# Designing a minibinder for a Clostridium phosphoesterase

The target is a phosphoesterase from Clostridium: MRIGFISDTHNLLREEVMEEIKKCNYIIHAGDISNEETYLALKDIGNITFVRGNNDKDHWAKGLNKSEVVEIDGFKIYVVHDIKDLPKNLEDVDLVVFGHSHKYFYEEVNGVIFLNPGSCGKKRFSLPLSFAIGILEQNRIKIIKHDL

The starting minibinder is: QRRRRRRSRRSRRRRRRRRRRARRGSPAALLRRRRLRLAIELLHEYFGSGPPDDDQDDELRALLREAARMPQ

Backbone model:
């Protein structure tokens, strides 16, 4: 089972990113899709969860929630664009996925992974571009960073 | 032919894992929740005004590792 983690595409879907996430069973976009064309192109792949980012304001974004909880193969994944919107009393979560900062982040605290896959869209503020692939194993989620 | 015992053992391991997650009132579960809350509070602090720079990121990672090891 493979999950693609992308965020902060800001109106740009890179061919390298699309090629890899199309191979995934699920895709999680942590927000700031930023235009309808990108939203529709990603939605057409299927099996994708979006959350609403700061720049996701137009009519196509009205149905997006600021956070989502998905369960895949018994793993519970909490998705939020801005980590500040993450509840302090979070329970029974295996993975938290966030975006907003455009900066790749990975840490594991007491069996919970906190992941920002970075931005895979337009290069901003001289920050490196990236995304991540998760491999669901029986007892854990393996995170693989992909640099662009 | 796969034996029913092999399949039952696999199902029991999955049920044991789920039962451990369902032990919400135990001292271990309370400690885990407290450590997670501290981690989330640190994340809120360091991402509060914008993305952390490299020095702030290093500091945050060190504090998160400390929070994960906090005793009782």
């Amino acid at each position: 089972m493979r999950i693609g983690f992308i965020s902060d595409t800001h109106n740009l879907l890179r061919e390298e990113v699309m090629e890899e996430i199309k191979k995934c069973n699920y895709i999680i976009h942590a927000g700031d899709i930023s235009n309808e064309e990108t939203y529709l192109a990603l939605k057409d792949i299927g099996n994708i969860t979006f959350v609403r980012g700061n720049n996701d304001k137009d009519h196509w974004a009205k149905g997006l929630n600021k956070s989502e909880v998905v369960e895949i193969d018994g793993f519970k994944i909490y998705v939020v664009h801005d980590i500040k919107d993450l509840p302090k009393n979070l329970e029974d979560v295996d993975l938290v996925v966030f975006g907003h900062s455009h900066k790749y982040f990975y840490e594991e605290v007491n069996g919970v992974i906190f992941l920002n896959p970075g931005s895979c869209g337009k290069k901003r503020f001289s920050l490196p571009l990236s995304f991540a692939i998760g491999i669901l194993e029986q007892n854990r989620i393996k995170i693989i960073k992909h640099d662009l | 032919q796969r034996r029913r015992r092999r399949r039952s053992r696999r199902s029991r391991r999955r049920r044991r894992r789920r039962r451990r997650r369902a032990r919400r009132g135990s001292p271990a579960a309370l400690l885990r929740r407290r450590r997670l809350r501290l981690a989330i509070e640190l994340l809120h602090e360091y991402f509060g005004s914008g993305p952390p720079d490299d020095d702030q990121d290093d500091e945050l990672r060190a504090l998160l590792r400390e929070a994960a090891r906090m005793p009782q």

All structures and binding outcomes here are computed predictions, and none comes from an assay.

## p.Arg13Ala and p.Phe47Tyr

Problem: How is this mutant predicted to fare against the starting design?

Solution: Better, and it becomes the current lead. Ala13 rests against target Asp73, whereas arginine had no stable partner, and binder Arg16, Arg17 and Arg20 gain packing. Perhaps the smaller side chain lets the first helix settle closer. In the second helix, Tyr47 keeps target Ile83 and Phe98 but gives up Ser101 and Phe105. Neither substitution is tested alone.

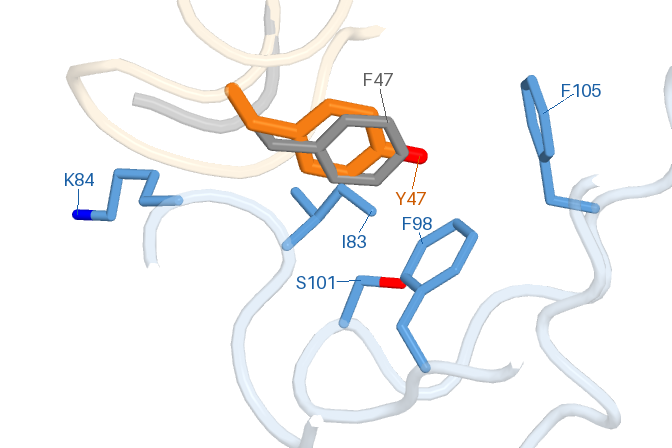
The p.Phe47Tyr site, with the old side chain gray, the new one orange, and target Ile83, Phe98, Ser101 and Phe105 blue. Here and below, any dashes link polar atoms that lie close in one sampled model; a bond that most other predictions lack is treated as absent in the text.

## p.Arg16Thr, p.Arg17Tyr, p.Leu43Asp and p.Arg61Tyr

Problem: True or false: predicted binding differs little from the current lead's.

Solution: False; it deteriorates sharply, and no reliable pose emerges. The three arginines formed salt bridges with target Asp94, Glu71 and Glu107, while Leu43 lay against target Ile83, Phe105 and Phe114. Removing those bridges and offering a carboxylate to a hydrophobic patch could both be costly.

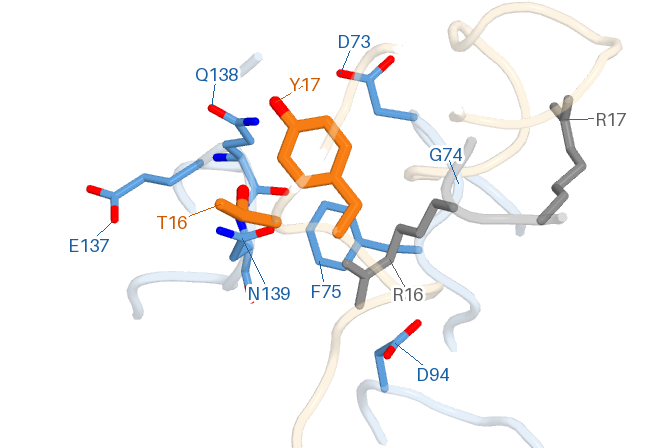
Substitutions p.Arg16Thr and p.Arg17Tyr, overlaid on the earlier pose near target Gly74, Phe75 and Asp94.

## p.Arg3Val, p.Arg6Val, p.Arg35Gln and p.Asp57Glu

Problem: Does this mutant enhance predicted binding?

Solution: Yes, and all four substitutions carry forward. Replacing unengaged arginines, Val3 meets target Val69, and Val6 meets target Tyr26 and Ile72. The binder's short strand now pairs backbone to backbone with target Val69 and Glu71, plausibly helped by valine's preference for strands. Gln35 preserves a hydrogen bond to target Asn110, and the longer Glu57 forms a salt bridge with target Lys103.

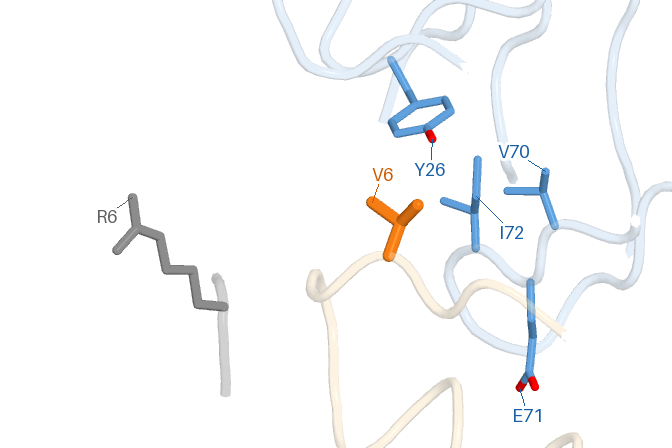
The p.Arg6Val site beside target Tyr26, Glu71 and Ile72, with the old binder overlaid on the new pose.

## p.Ser8Lys, p.Ala13Asn, p.Asp53Glu and p.Glu57Gln

Problem: How does this mutant compare with the current lead?

Solution: It is predicted to fare worse. Lys8 loses serine's hydrogen bond to target Asp73, and neutral Gln57 gives up the salt bridge to target Lys103, which binder position 53 still only grazes. Asn13 adds hydrogen bonds to the backbone of target Asp73 and Gly74, apparently too little compensation.

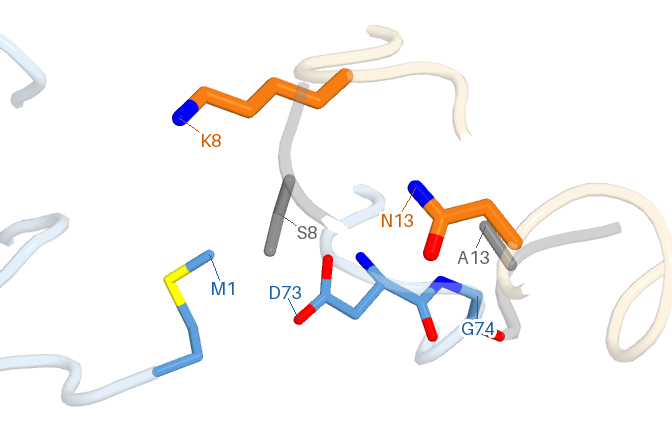
Substitutions p.Ala13Asn and p.Ser8Lys with target Met1, Asp73 and Gly74.

## p.Arg5Trp, p.Arg16Met, p.Arg17His and p.Leu60Phe

Problem: True or false: these substitutions hardly change modelled binding.

Solution: False; it deteriorates greatly. Met16 and His17 disengage, losing the first helix's salt bridges from these positions to target Asp94 and Glu71. Trp5 still touches target Glu71 but cannot pair with its charge. Phe60 meets target Phe105 as leucine did, so lost charge pairing seems the likelier cause.

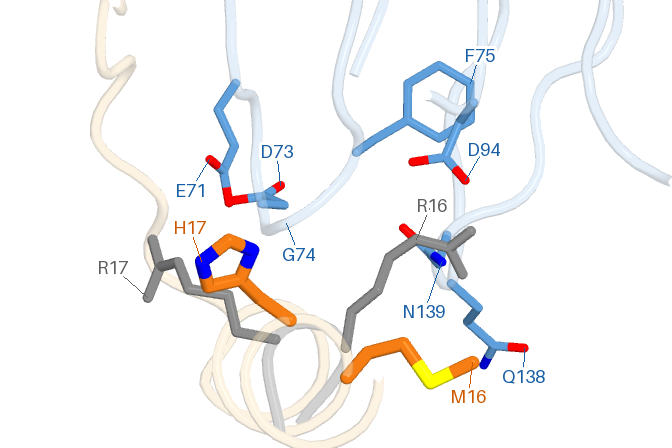
Substitutions p.Arg16Met and p.Arg17His with target Glu71, Phe75 and Asp94.

## p.Arg5Pro, p.Arg19Pro, p.Arg24Thr and p.Leu64Tyr

Problem: Is binding expected to strengthen with this mutant?

Solution: No, it is predicted to weaken greatly, and the binder cannot be placed reliably. Arg5 and Arg24 paired with target Glu71 and Asp92, and Leu64 sat against target Phe105, Glu107 and Val109. Proline lacks a backbone amide hydrogen, so it may also disrupt the binder's strand and first helix.

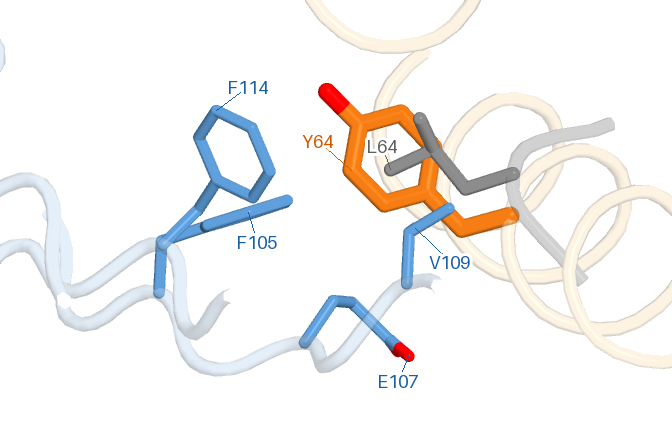
The p.Leu64Tyr site with target Phe105, Glu107, Val109 and Phe114.

## p.Ser8Gly, p.Ala13Arg, p.His44Gln and p.Asp53Ser

Problem: How does this mutant fare in the predictions?

Solution: Worse than the current lead. Restoring Arg13 removes packing on target Asp73, and binder Arg16 loses its hold on target Gly74, again suggesting that a small residue helps seat the first helix. Gly8 bonds to target Asp73 through its backbone, Gln44 gains hydrogen bonds, and Ser53 stays marginal. Extra hydrogen bonds need not make a better design.

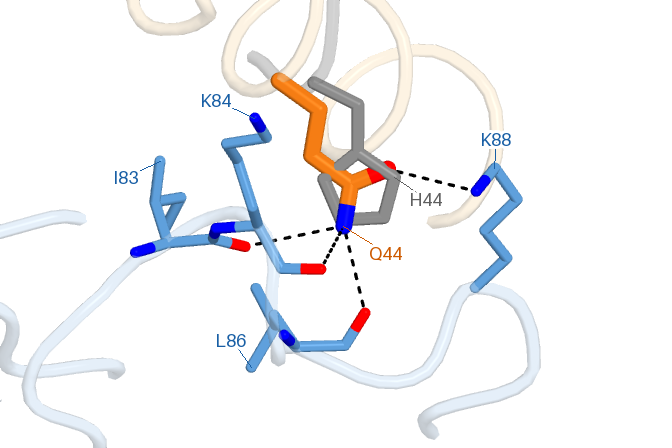
The p.His44Gln site with target Ile83, Lys84, Leu86 and Lys88.

## p.Glu57Asp and p.Arg61Val

Problem: True or false: this pair leaves computed binding nearly unchanged.

Solution: False; it deteriorates. In the third helix, Asp57 keeps the salt bridge to target Lys103 but leaves Phe105. Val61 still touches target Glu107, yet loses that salt bridge, the packing on Phe105 and a hydrogen bond to the Tyr106 backbone. Both replacements may simply lack reach.

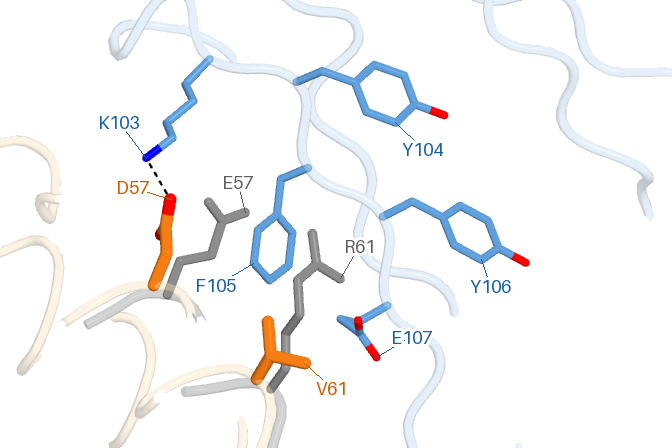
Substitutions p.Arg61Val and p.Glu57Asp with target Lys103, Phe105, Tyr106 and Glu107.

## p.Ser8Gly, p.Arg9Asn, p.Gly48Ala and p.Ser49Asn

Problem: Is predicted binding enhanced by this mutant?

Solution: Yes, and it becomes the current lead, although the contacts do not explain why. Gly8 loses a hydrogen bond to target Asp73, and Asn9 keeps a backbone bond to that residue but loses the salt bridge. Ala48 only brushes target Lys84, and Asn49 remains unengaged. Alanine might stabilize the second helix better than glycine.

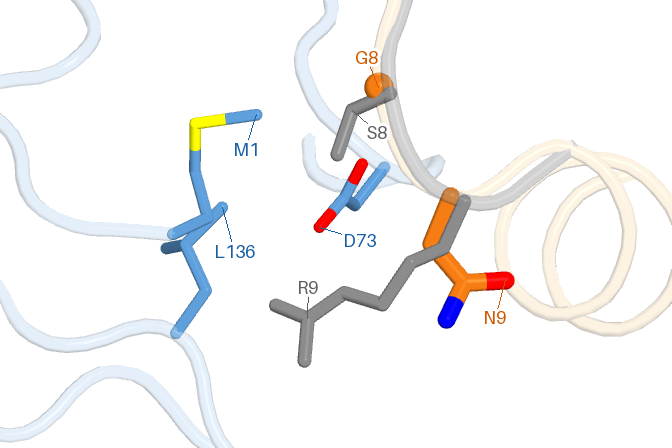
Substitutions p.Arg9Asn and p.Ser8Gly with target Met1, Asp73 and Leu136.

## p.Ser11Glu, p.Asp58Ala and p.Ala67Val

Problem: How does this mutant fare beside the current lead?

Solution: It is predicted to bind better, and all three substitutions stay. Binder positions 11 and 58 have no lasting target contact before or after, and Val67 just grazes target Val109. With so little direct contact, the benefit may come from helix stability or charge balance in this arginine-rich binder.

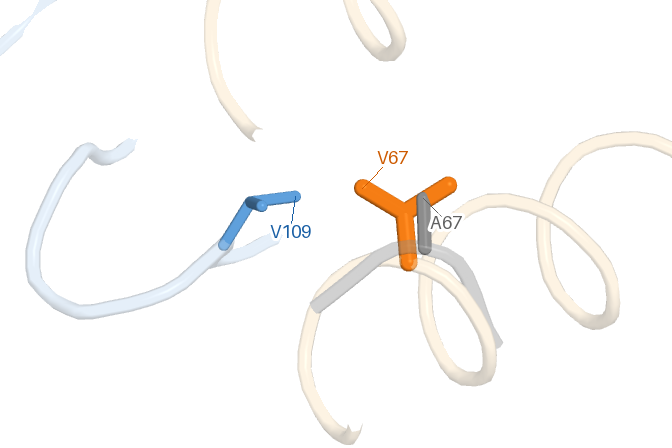
The p.Ala67Val site with target Val109.

## p.Val6Met, p.Arg12Glu and p.Ala68Val

Problem: True or false: this mutant has little effect on predicted binding.

Solution: False; it weakens. Arg12 formed a salt bridge with target Asp73 and a hydrogen bond to the backbone of target Leu136. Glu12 loses both and brings a like charge near the aspartate. That seems the likeliest cause, since Met6 preserves the strand contacts and Val68 adds one with target Asn110.

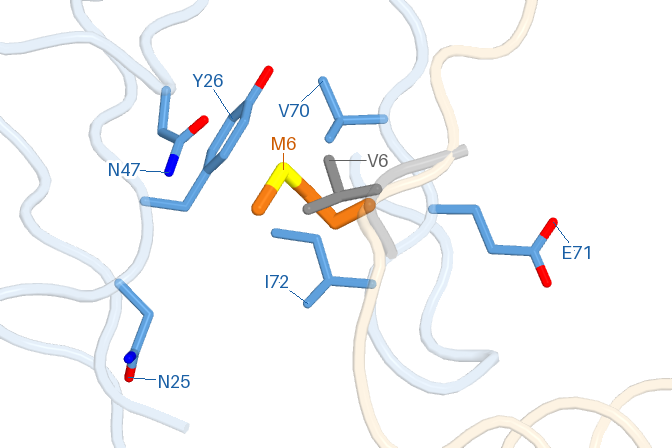
The p.Val6Met site with target Tyr26, Glu71 and Ile72.

## p.Val3Arg, p.Val6Leu, p.Ala13Arg and p.Arg14Ala

Problem: Do these substitutions enhance modelled binding?

Solution: No, they diminish it. Arg3 and Leu6 lose the valines' contacts with target Val69, Tyr26 and Ile72, and the backbone pairing disappears. Arg13 does touch target Asp73 and Gly74 this time, and binder position 14 stays unengaged, so the released strand is the more plausible explanation.

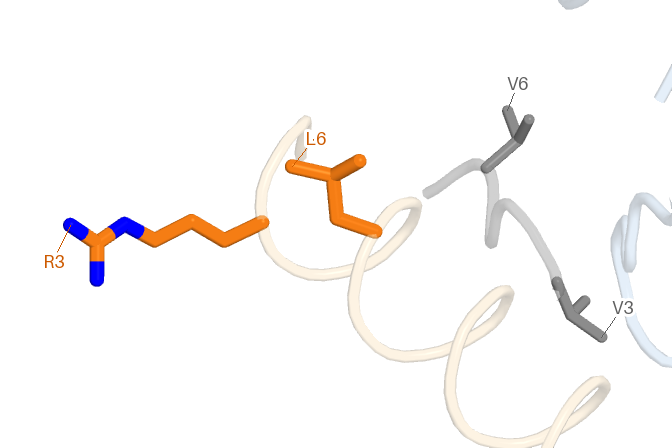
Substitutions p.Val6Leu and p.Val3Arg, with the old binder overlaid on the new pose.

## p.Arg16Leu and p.Arg17Lys

Problem: How is this pair expected to fare against the current lead?

Solution: Worse. Leu16 still lies against target Gly74 and Phe75, but loses the hydrogen bond to Gly74 and the salt bridge to Asp94. Lys17 remains positive yet only skims target Glu71, which arginine bridged. Arginine's reach and multiple hydrogen-bond donors appear to matter here.

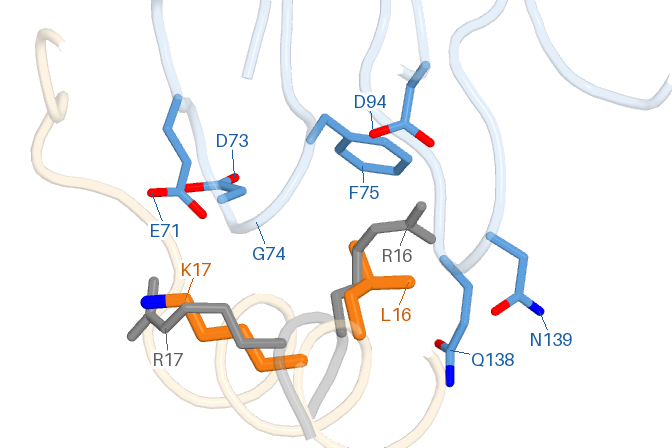
Substitutions p.Arg16Leu and p.Arg17Lys with target Glu71, Gly74, Phe75 and Asp94.

## p.Gln1Asn and p.Arg61His

Problem: True or false: predicted binding changes very little with this mutant.

Solution: True, and the current lead stays. Asn1 lets go of target Ser67 and Val69. His61 loses the bond to target Tyr106 but keeps Phe105 packing and hydrogen-bonds to Glu107 in place of the salt bridge. That combination, which valine lacked, may be sufficient.

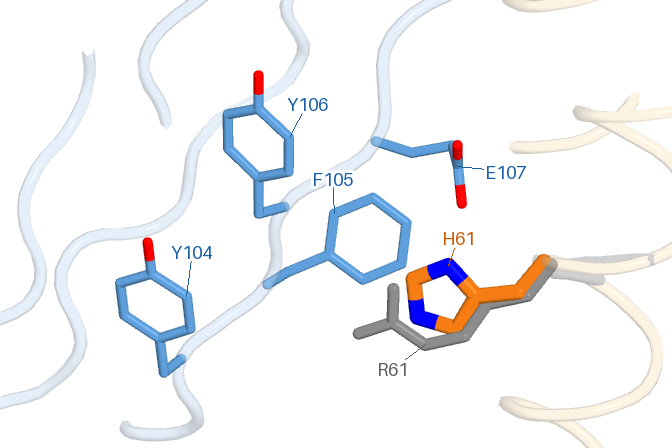
The p.Arg61His site with target Phe105, Tyr106 and Glu107.

## p.Arg16Glu and p.Leu43His

Problem: Does computed binding improve with this pair?

Solution: No, it falls steeply. The binder shifts, and neither new residue holds a target contact. Glu16 is probably repelled by target Asp94, arginine's former partner, while polar His43 seems a poor match for target Ile83, Phe105 and Phe114, where leucine nestled.

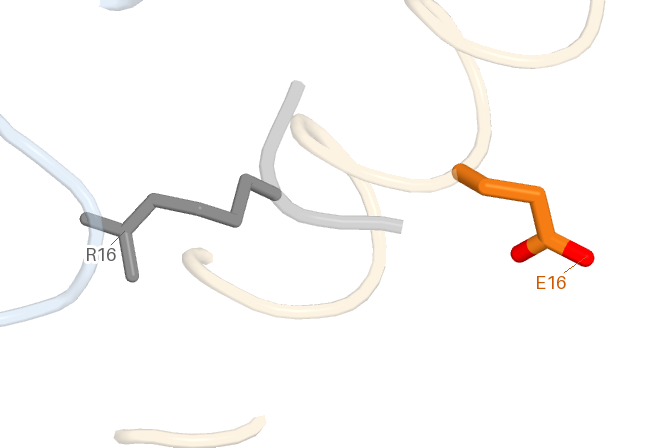
The p.Arg16Glu site, with the old binder overlaid on the new pose.

## p.Val6Leu, p.Glu11Ser and p.His44Arg

Problem: Briefly, how does this mutant compare with the current lead?

Solution: Its predicted binding is worse. Arg44 puts positive charge near target Lys88, and binder Ile40 loses contact with target Pro87 and Lys88, suggesting repulsion at this loop. Ser11 stays off the interface. Leu6 keeps the strand paired, so leucine there does not necessarily detach it.

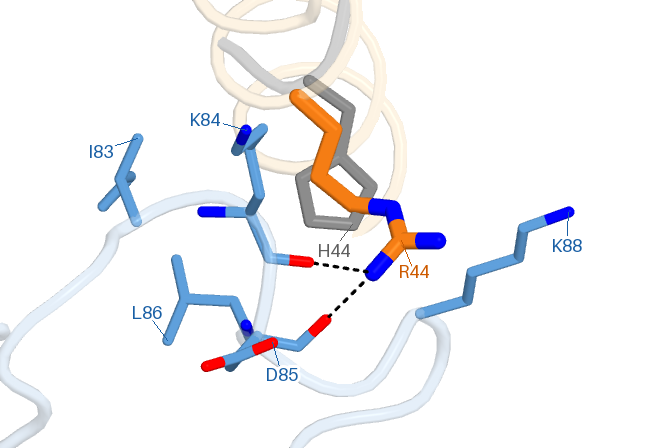
The p.His44Arg site with target Lys84, Leu86 and Lys88.

## p.Arg37Tyr, p.Ile40Met, p.Glu41Asp and p.His44Tyr

Problem: True or false: modelled binding is much the same after these substitutions.

Solution: False; it is far worse. Tyr44 loses histidine's hydrogen bonds to the backbone of target Ile83 and Leu86, and binder positions 40, 41 and 44 all leave target Lys88. Tyr37 gains target Asn89 and Leu90, and Met40 gains target Phe114, but this packing apparently cannot replace the second helix's original fit.

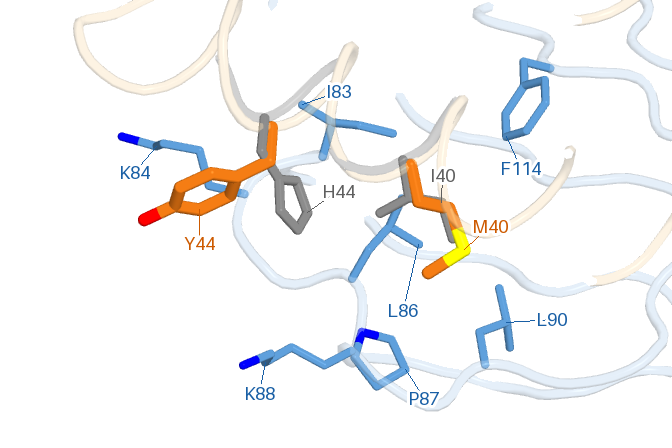
Substitutions p.Ile40Met and p.His44Tyr with target Ile83, Leu86, Lys88 and Phe114.

## p.Val6Ile, p.Arg16Leu, p.Arg19Leu and p.Ile40Trp

Problem: Is this mutant predicted to bind more strongly?

Solution: No, more weakly. Ile6 and Trp40 preserve their predecessors' contacts, and tryptophan adds hydrogen bonds to the backbone of target Leu86 and Pro87. However, Leu16 again loses the polar bonds to target Gly74 and Asp94, and Leu19 loses one to target Asn139. These losses may outweigh the gains.

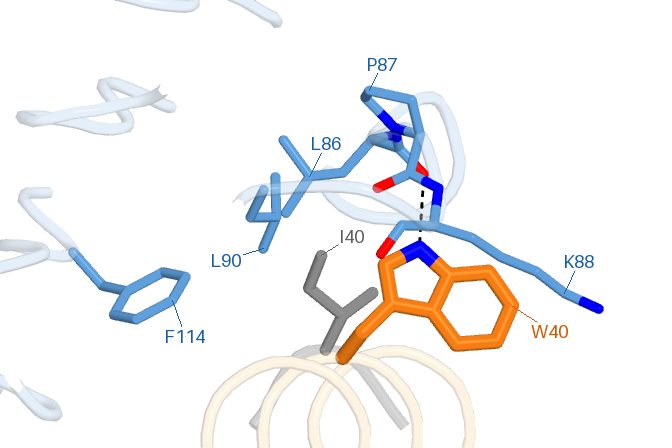
The p.Ile40Trp site with target Leu86, Pro87, Lys88 and Leu90.

## p.Ala39Leu and p.Pro52Tyr

Problem: How does this pair fare in the predictions?

Solution: Worse than the current lead. Leu39 adds target Val109 to its contact with Phe114, but binder Leu43 slips off target Ile83. Tyr52 loses proline's backbone hydrogen bond to target Lys103, and binder Pro51 leaves target Ser101. Added bulk or a looser loop may unsettle neighboring contacts.

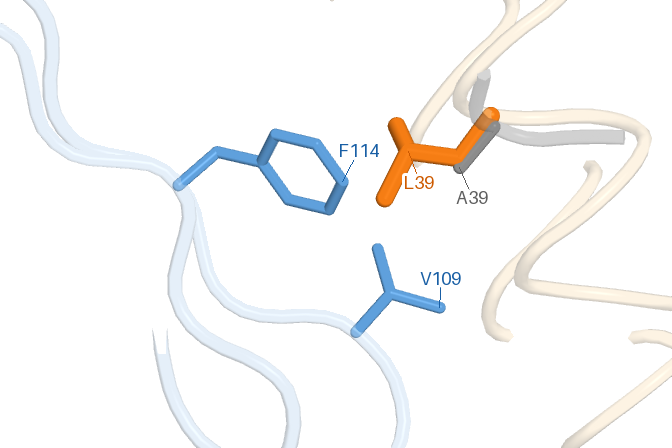
The p.Ala39Leu site with target Val109 and Phe114.

## The resulting design and what the target wants

The best design is the mutant that adds p.Ser11Glu, p.Asp58Ala and p.Ala67Val. It inherits p.Arg3Val, p.Arg6Val, p.Ser8Gly, p.Arg9Asn, p.Arg13Ala, p.Arg35Gln, p.Phe47Tyr, p.Gly48Ala, p.Ser49Asn and p.Asp57Glu. It is predicted to bind far better than the start, with a confidently modelled interface.

Its sequence is: QRVRRVRGNRERARRRRRRRRARRGSPAALLRRRQLRLAIELLHEYYANGPPDDDQEAELRALLREVARMPQ

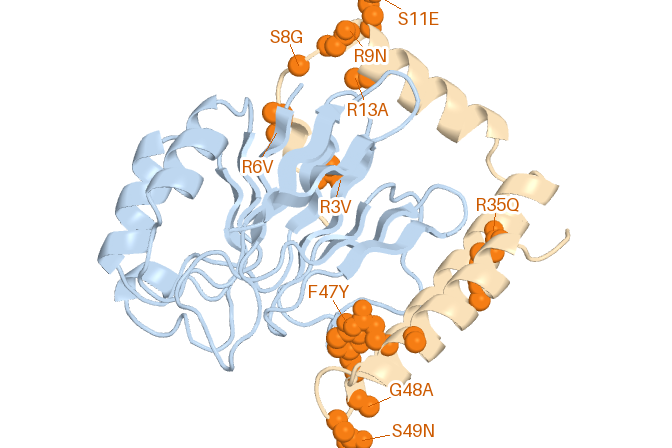
The final complex, with the target pale blue, the binder pale orange and side chains that differ from the start as orange spheres.

Because substitutions always come in groups here, preferences at single positions are inferences. Near the binder's N terminus, the predictions favor valines at 3 and 6, supporting a strand paired with target Val69 and Glu71. In the first helix they favor a small Ala13 and arginines at 12, 16 and 17, facing target Asp73, Asp94 and Glu71 respectively.

In the second helix, they favor aliphatic Ile40 against target Leu86 and Leu90, hydrophobic Leu43 against target Ile83, Phe105 and Phe114, and His44 bonded to the target backbone. In the third, they favor acidic Glu57 opposite target Lys103, and arginine or histidine at binder position 61 to engage both target Phe105 and Glu107.

The predictions disfavor mutants with acidic residues at binder positions 12 or 16, polar residues at 43, arginine at 44, or prolines in the strand and first helix. They also tend to disfavor extra packing that comes at the expense of established salt bridges and backbone hydrogen bonds.